The target is a bacterial DUF4406 domain-containing protein: MGGCKIKERIYISGAITGTFDYIDRFAKAQKRLEEQGYSVINPVSVNSAMPNDTSYEEYMEMAFTMLGMCGSIYMLSGWEKSCGANREYGYALAKDKIIIMEEAE

The starting binder is an antibody Fv, its heavy (H:) and light (L:) chains each numbered sequentially: VH: EVQLVESGGGLVQPGGSLRLSCAASGFTSRFAIIHWVRQAPGKGLEWVSAISLFGDSTYYADSVKGRFTISRDNSKNTLYLQMNSLRAEDTAVYYCARYALVSPTTYLIEYVWGQGTLVTVSS VL: DIQMTQSPSSLSASVGDRVTITCQASQDIRDYLNWYQQKPGKAPKLLIYDATRLQTGVPSRFSGSGSGTDFTFTISSLQPEDIATYYCQQSDGYPRTFGQGTKVEIK

Here is the predicted structure of the unmutated complex.
């Protein structure tokens, strides 16, 4: 089985505000998804390069652009409480993305 | 380049209070988490508390919960650790450390530590 | 809390020797384990993250292995500048917890 396989691209969505350990949650999801062969867009890594005066609306514009580049979205457990994650979920439904849910404990 | 400088350490009596500062120079992303880690003289490292700068969410080790409060001054590039009801076992060098994701393939590569500030709790 | 047990507590070795330090977690932490170096009077420095991954700028003589509960840190050829105390630290959860440290000295 030779040759390079084109990796499926996946966007990680989840709660940040009110979720102390979000860096761990996004990072661990990224690592696991990469081990499964995905090409991962982690918005925490991308957003952390932005100026600290970046607005919520600017982050959401970036998120929809990044999600638009992906065929799949990965929803972290607890995402239902996040306004941003709910908007991303709605976008994913409207654009017929493959939706994958992290299992709750 | 980010540098962290702790200050506010000193000698205090048991039951007293002290406020430590962690001043950051350079860019600190709002997506970073700042940790407080302490080291008793001649002993190992103990994690104390952390604050997520996005949303100011906090977490505390059981040994300090209810006595220590981590906070941020929005008008300054400075974080604080308010230490109340101090005990002899709180005697340590206190470090602040910043960790953040800075690469799509790694999640722990930005560990920037300050030089520490000594807190001595002695009657 | 996840307890981290590190051994030995100290060791002495000659320049060029292979040095091995072990760390055991009280529960399965998969590969979420870091290794730090702390030189006297200085803050800790991250050497290895996720059990095996070398931090940028760290010499290749440092390595890590293991998963689950048992982890090993190795210096393949000890150098004089490697005199330090080494700590393992789990990053599987909060609170972050550290091993008690291993002091490495040159004979």
């Amino acid at each position: 089985m030779g040759g390079c396989k084109i990796k499926e691209r996946i966007y990680i969505s989840g709660a940040i505000t009110g979720t102390f350990d979000y860096i761990d949650r996004f990072a661990k999801a990224q690592k696991r998804l990469e081990e499964q062969g995905y090409s991962v867009i982690n918005p925490v890594s991308v957003n952390s390069a932005m100026p600290n005066d970046t607005s919520y609306e600017e982050y959401m514009e970036m998120a929809f652009t990044m999600l638009g580049m992906c065929g799949s979205i990965y929803m972290l457990s607890g995402w239902e409480k996040s306004c941003g994650a709910n908007r991303e979920y709605g976008y994913a439904l409207a654009k017929d993305k493959i939706i994958i849910m992290e299992e709750a404990e | 380049e980010v540098q962290l400088v702790e200050s506010g350490g000193g000698l205090v009596q048991p039951g007293g209070s002290l406020r430590l500062s962690c001043a950051a120079s350079g860019f600190t992303s709002r997506f970073a988490i700042i940790h407080w880690v302490r080291q008793a003289p001649g002993k190992g490292l103990e994690w104390v508390s952390a604050i997520s700068l996005f949303g100011d969410s906090t977490y505390y080790a059981d040994s300090v919960k209810g006595r220590f409060t981590i906070s941020r001054d929005n008008s300054k590039n400075t974080l604080y650790l308010q230490m109340n009801s101090l005990r002899a076992e709180d005697t340590a060098v206190y470090y602040c450390a910043r960790y953040a994701l800075v690469s799509p393939t790694t999640y722990l590569i930005e560990y920037v530590w300050g030089q520490g500030t000594l807190v001595t709790v002695s009657s | 809390d996840i307890q981290m047990t590190q051994s030995p507590s100290s060791l002495s070795a000659s320049v060029g020797d292979r040095v091995t330090i072990t760390c055991q977690a009280s529960q399965d932490i998969r590969d979420y384990l870091n290794w730090y170096q702390q030189k006297p009077g200085k803050a800790p420095k991250l050497l290895i993250y996720d059990a095996t991954r070398l931090q940028t700028g760290v010499p290749s003589r440092f390595s890590g292995s293991g998963s689950g509960t048992d982890f090993t840190f190795t210096i393949s050829s000890l150098q004089p500048e490697d005199i330090a105390t080494y700590y393992c630290q789990q990053s599987d959860g909060y609170p972050r917890t550290f091993g008690q440290g291993t002091k490495v000295e040159i004979k």

All structures and binding changes described here are computational predictions rather than experimental observations.

Problem: In the starting design, our baseline, H:T58 only grazes target F20. Does T to I at position H:58 disrupt association with the target?

Solution: No, predicted association is about the same. Isoleucine also just brushes F20, suggesting a peripheral position. The baseline stays, since only an improvement replaces it.

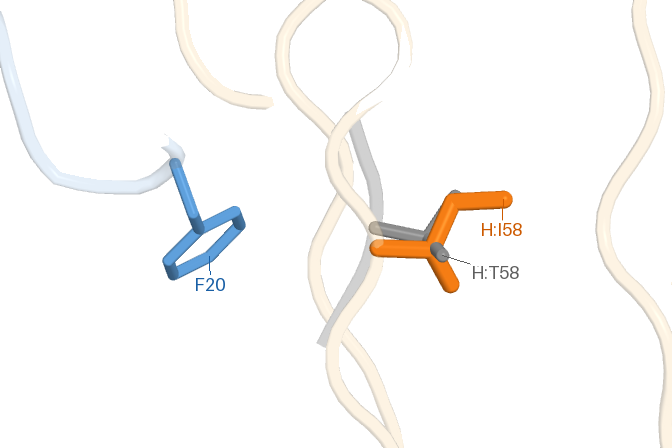
T to I at position H:58 beside target F20, with the old side chain gray, the new one orange and the target blue. Only one of the repeated predictions is pictured each time, with dashes for its possible hydrogen bonds; the text follows the consensus of the predictions, so the two can differ.

Problem: L:Y32 rests against target K28. Determine whether binding rises after Y to R at position L:32.

Solution: No, predicted binding falls sharply. No reliable bound structure emerges, but an aromatic ring plausibly suits lysine better than a second positive charge does.

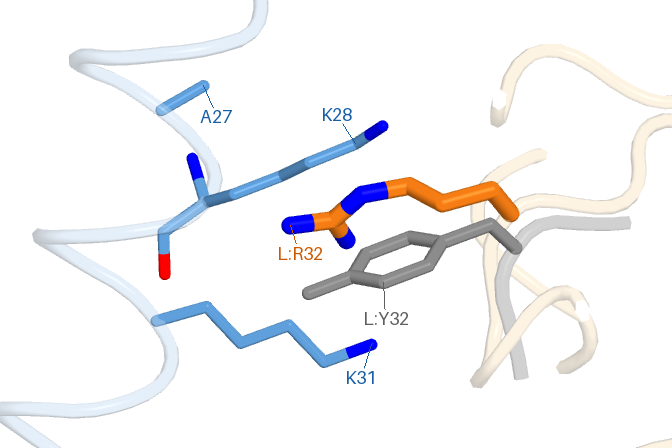
Y to R at position L:32, overlaid on the baseline pose with target A27, K28 and K31.

Problem: The backbone of L:D92 hydrogen-bonds to target K28. Might D to G at position L:92 be expected to weaken binding?

Solution: Yes, much poorer binding is expected, and the binder's placement becomes uncertain. Glycine could make the same backbone bond, so the cause may be a floppier loop or lost negative charge near K28.

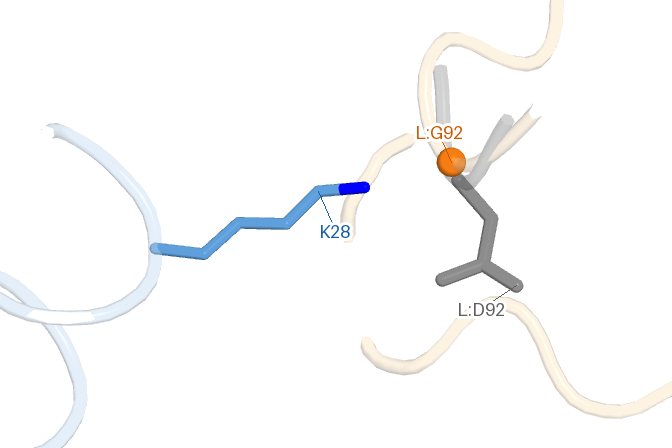
D to G at position L:92, overlaid on the baseline pose with target K28.

Problem: H:Y99 lies against target I23 and hydrogen-bonds to target D24. True or false: Y to Q at position H:99 strengthens binding.

Solution: True, predicted binding improves, and the mutation joins the baseline. Glutamine keeps the D24 bond without the I23 contact, while H:R30 rearranges its bonds around target M50 and N52. A slimmer polar side chain may serve D24 with less crowding.

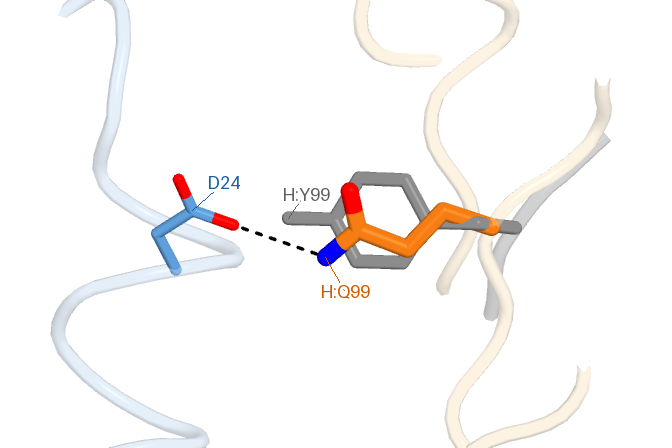
Y to Q at position H:99 near target D24, with the old binder overlaid on the new pose.

Problem: L:D50 touches target K31 and forms a salt bridge with it. Does D to Y at position L:50 improve binding, or is it a liability?

Solution: It is predicted to be a serious liability. There is no trustworthy pose to inspect, but a bulky, neutral ring cannot form the salt bridge, which is the likely cost.

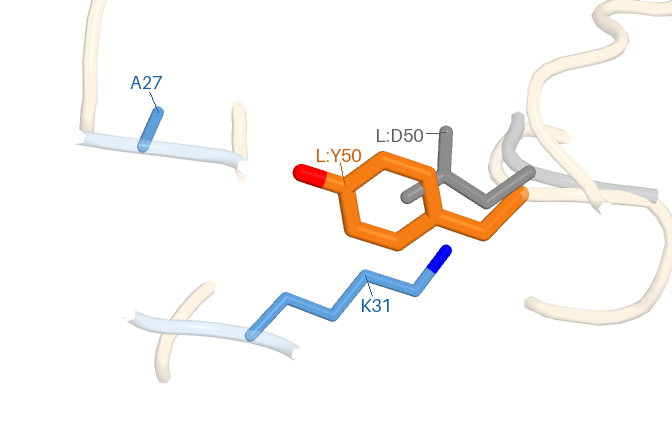
D to Y at position L:50, overlaid on the baseline pose with target A27 and K31.

Problem: H:Y59 leans on target F20. For binding, is Y to Q at position H:59 an upgrade or a downgrade?

Solution: A predicted downgrade. Glutamine still reaches F20, but the pose shifts. An aromatic ring probably gives phenylalanine a better resting surface than a flexible amide does.

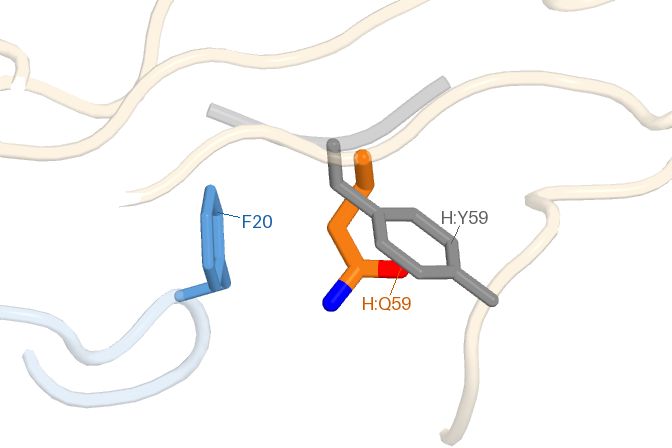
Y to Q at position H:59 near target F20, with the old binder overlaid on the new pose.

Problem: The ring of L:Y32 lies along target K28. Does Y to Q at position L:32 disrupt association?

Solution: Yes, modelled association is badly disrupted, leaving no dependable pose. Glutamine is neutral, so repulsion cannot explain both this result and arginine's. Losing the ring is the likelier shared cause.

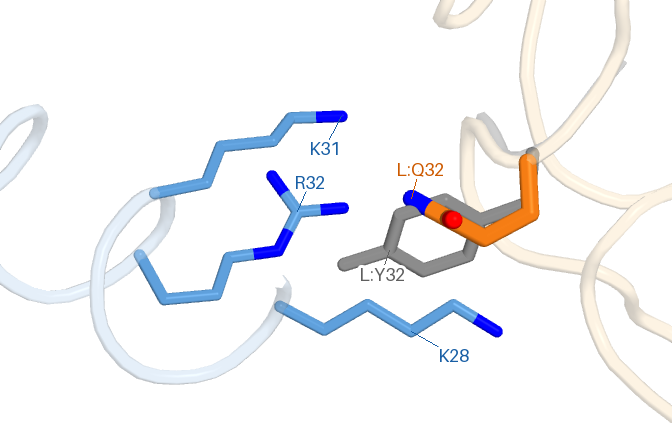
Y to Q at position L:32, overlaid on the baseline pose with target K28, K31 and R32.

Problem: H:S103 makes only glancing contact with target S45. Determine whether binding rises after S to G at position H:103.

Solution: Yes, computed binding rises, and this becomes the baseline. Glycine has no lasting target contact, though H:T28 and H:S29 regain hydrogen bonds to target N52 and S48 as other contacts lapse. The benefit may be indirect, through greater freedom in CDR-H3.

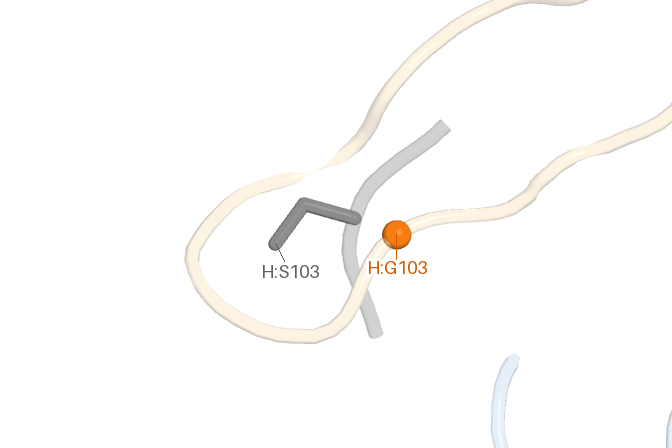
S to G at position H:103, with no target residue close enough to draw.

Problem: H:Q99 hydrogen-bonds to target D24. With H:G103 now present, might Q to Y at position H:99 be expected to weaken binding?

Solution: Yes, far poorer binding is expected. Tyrosine keeps the D24 bond and touches target I23, but H:R30 loses contacts with target N52 and Y59. As the earlier step here suggests, the ring may fit locally at the expense of the wider interface.

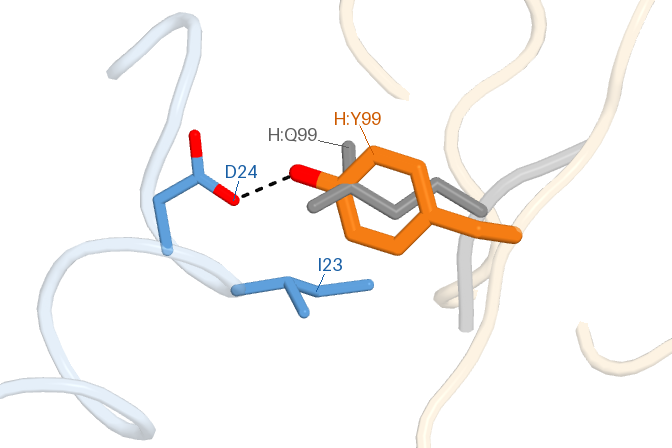
Q to Y at position H:99, with target I23 and D24.

Problem: H:S57 sits against target F20. True or false: S to L at position H:57 strengthens binding.

Solution: False; predicted binding gets much weaker. Leucine touches target T19 as well as F20, but H:F31 and H:S52 lose target Y22, and H:F54 loses target I16. Despite gains elsewhere, the bulk seems to unsettle neighboring packing.

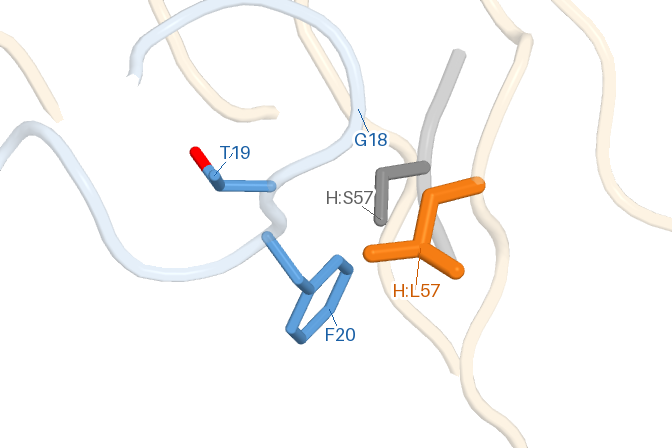
S to L at position H:57, with target G18, T19 and F20.

Problem: H:A50 also touches target F20. Does A to L at position H:50 improve binding, or is it a liability?

Solution: It is a predicted liability. Leucine keeps the F20 contact, but H:S52 loses its own, and CDR-H1 contacts rearrange. The space beside F20 probably suits a small side chain.

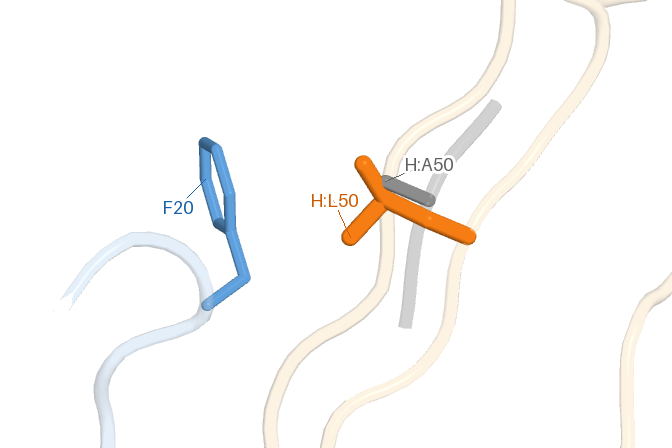
A to L at position H:50, with target F20.

Problem: H:Y107 spans A27, Q30 and K31 on a target helix. Is Y to V at position H:107 an upgrade or a downgrade?

Solution: A large downgrade in computed binding. Valine retains A27 and Q30 but misses K31, and H:R30 loses its hold on target Y59. A short, branched side chain apparently covers too little of the helix.

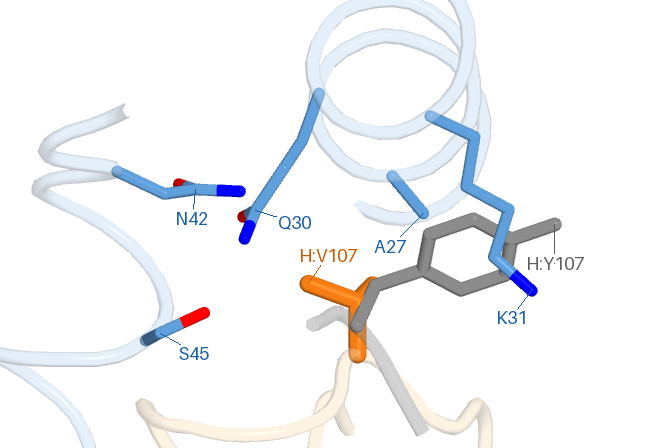
Y to V at position H:107, with target A27, Q30, K31, N42 and S45.

Problem: L:Y94 contacts target F20 and D21 and hydrogen-bonds to target D24. Does Y to R at position L:94 disrupt association?

Solution: Yes, predicted association is disrupted. Arginine keeps only F20, engaging neither aspartate despite its opposite charge. Tyrosine's rigid shape and well-placed hydroxyl seem to matter more than charge here.

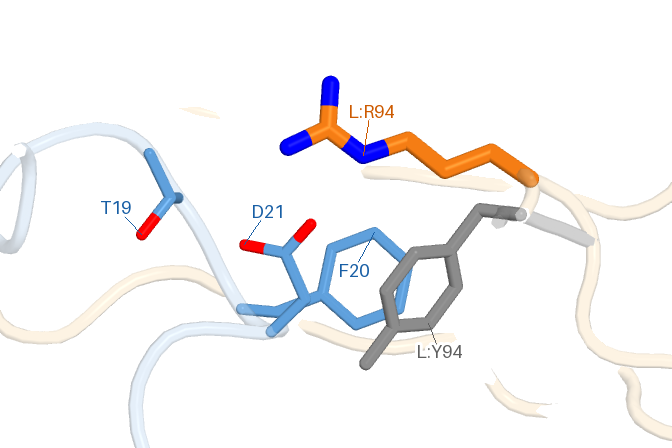
Y to R at position L:94 near target T19, F20 and D21, with the old binder overlaid on the new pose.

Problem: L:Y32 still rests on target K28 in the baseline carrying H:G103. Determine whether binding now rises after Y to Q at position L:32.

Solution: No, predicted binding again falls steeply, without a convincing pose. The apparent need for the ring survives the heavy-chain change.

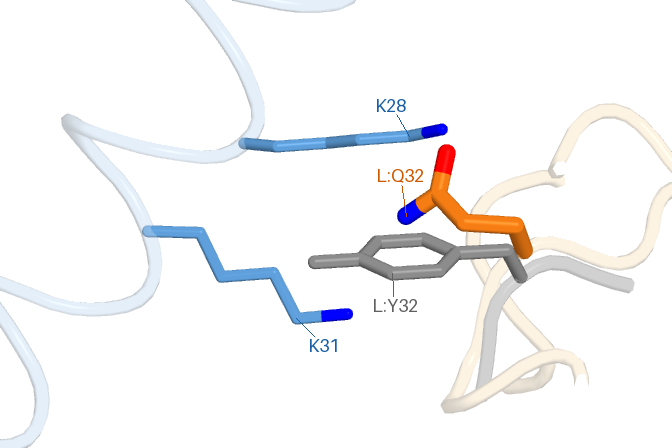
Y to Q at position L:32, overlaid on the baseline pose with target K28 and K31.

Problem: H:F31 nestles among target Y22, N47, S48 and Y59. Might F to Y at position H:31 be expected to weaken binding?

Solution: Yes, much weaker binding is expected. Tyrosine gains target I16 and V44 and a hydrogen bond to N47, but leaves Y22, while H:R30 loses contacts with target N52 and Y59. Accommodating the hydroxyl probably displaces the ring and its neighbor.

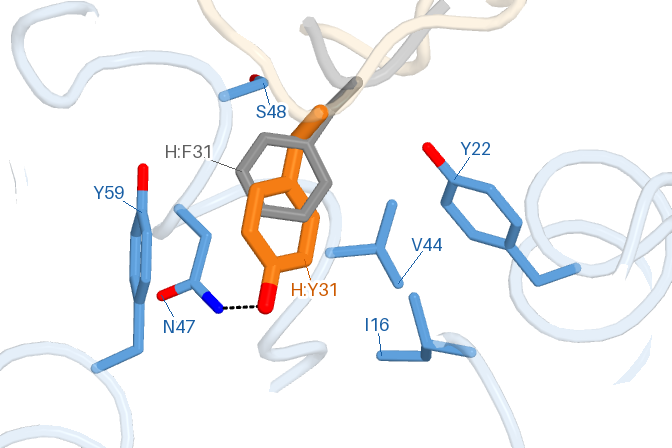
F to Y at position H:31, with target I16, Y22, V44, N47, S48 and Y59.

Problem: L:D50 meets target K31 through packing and a salt bridge. True or false: D to N at position L:50 strengthens binding.

Solution: False; modelled binding is far weaker, and the complex cannot be placed reliably. Asparagine keeps roughly the same shape, so together with tyrosine's result this points to the negative charge as the key feature.

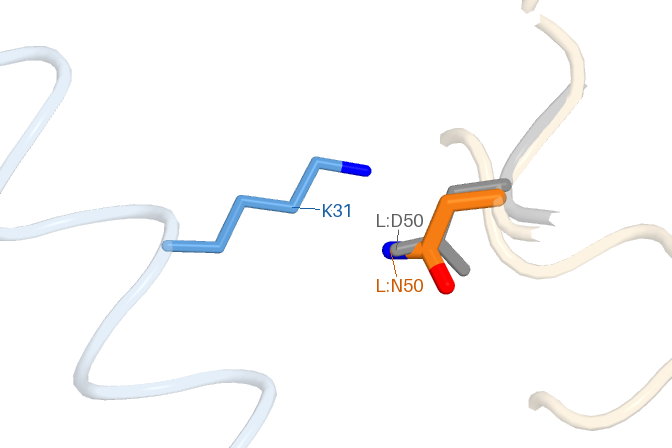
D to N at position L:50, overlaid on the baseline pose with target K31.

Problem: H:G55 scarcely reaches target T17. Does G to D at position H:55 improve binding, or is it a liability?

Solution: It greatly improves predicted binding and enters the baseline. Aspartate settles against T17 and hydrogen-bonds to the backbone of target G18, probably anchoring CDR-H2 to this loop. Among contacts gained and lost elsewhere, H:Y107 now reaches target E34.

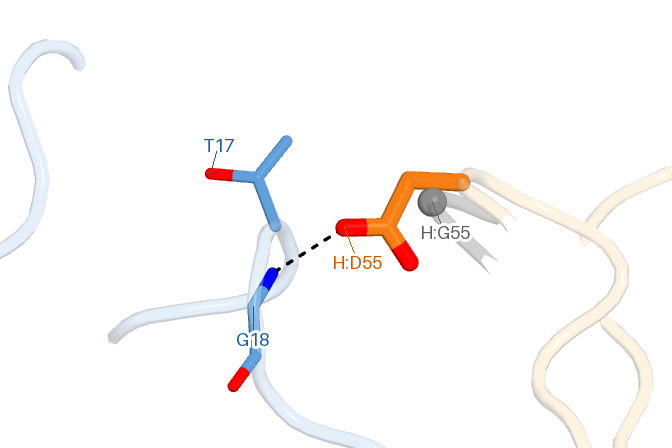
G to D at position H:55, with target T17 and G18.

The best design combines Y to Q at position H:99, S to G at position H:103 and G to D at position H:55, and is predicted to bind far better than the start, with a confidently modelled interface.

Its sequence is: VH: EVQLVESGGGLVQPGGSLRLSCAASGFTSRFAIIHWVRQAPGKGLEWVSAISLFDDSTYYADSVKGRFTISRDNSKNTLYLQMNSLRAEDTAVYYCARQALVGPTTYLIEYVWGQGTLVTVSS VL: DIQMTQSPSSLSASVGDRVTITCQASQDIRDYLNWYQQKPGKAPKLLIYDATRLQTGVPSRFSGSGSGTDFTFTISSLQPEDIATYYCQQSDGYPRTFGQGTKVEIK

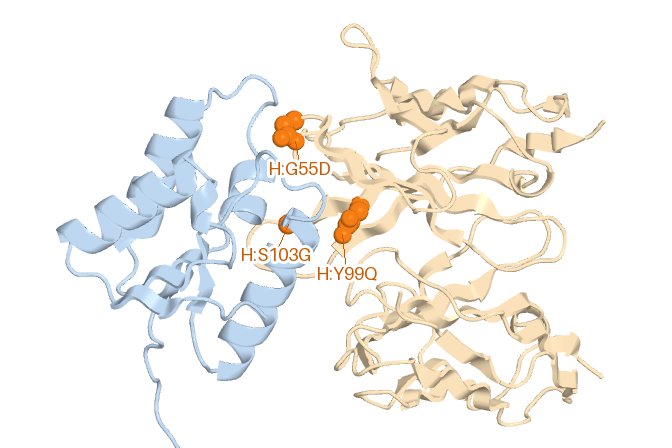
The final complex, with the target pale blue, the binder pale orange and side chains that differ from the start as orange spheres.

Along the target helix bearing D24, K28 and K31, the predictions favor a mix of rings and well-placed polar groups. Target K31 wants a negative charge at L:50 and tyrosine's reach at H:107. Target K28 prefers tyrosine at L:32, and aspartate over glycine at L:92. Target D24 is served by glutamine at H:99 and tyrosine at L:94, plus a salt bridge from L:R96 that no step tests.

Around the target loop from T17 to F20, the predictions favor aspartate at H:55, an aromatic ring at H:59 and small side chains at H:50 and H:57. Elsewhere, they prefer phenylalanine at H:31, between target Y22 and S48, and glycine at H:103, even without direct contact.

They argue against neutralizing L:D50, stripping the favored rings, crowding target F20 with leucine, or placing tyrosine at H:31 or H:99. An extra local contact can come with weaker predicted binding when neighboring residues lose theirs.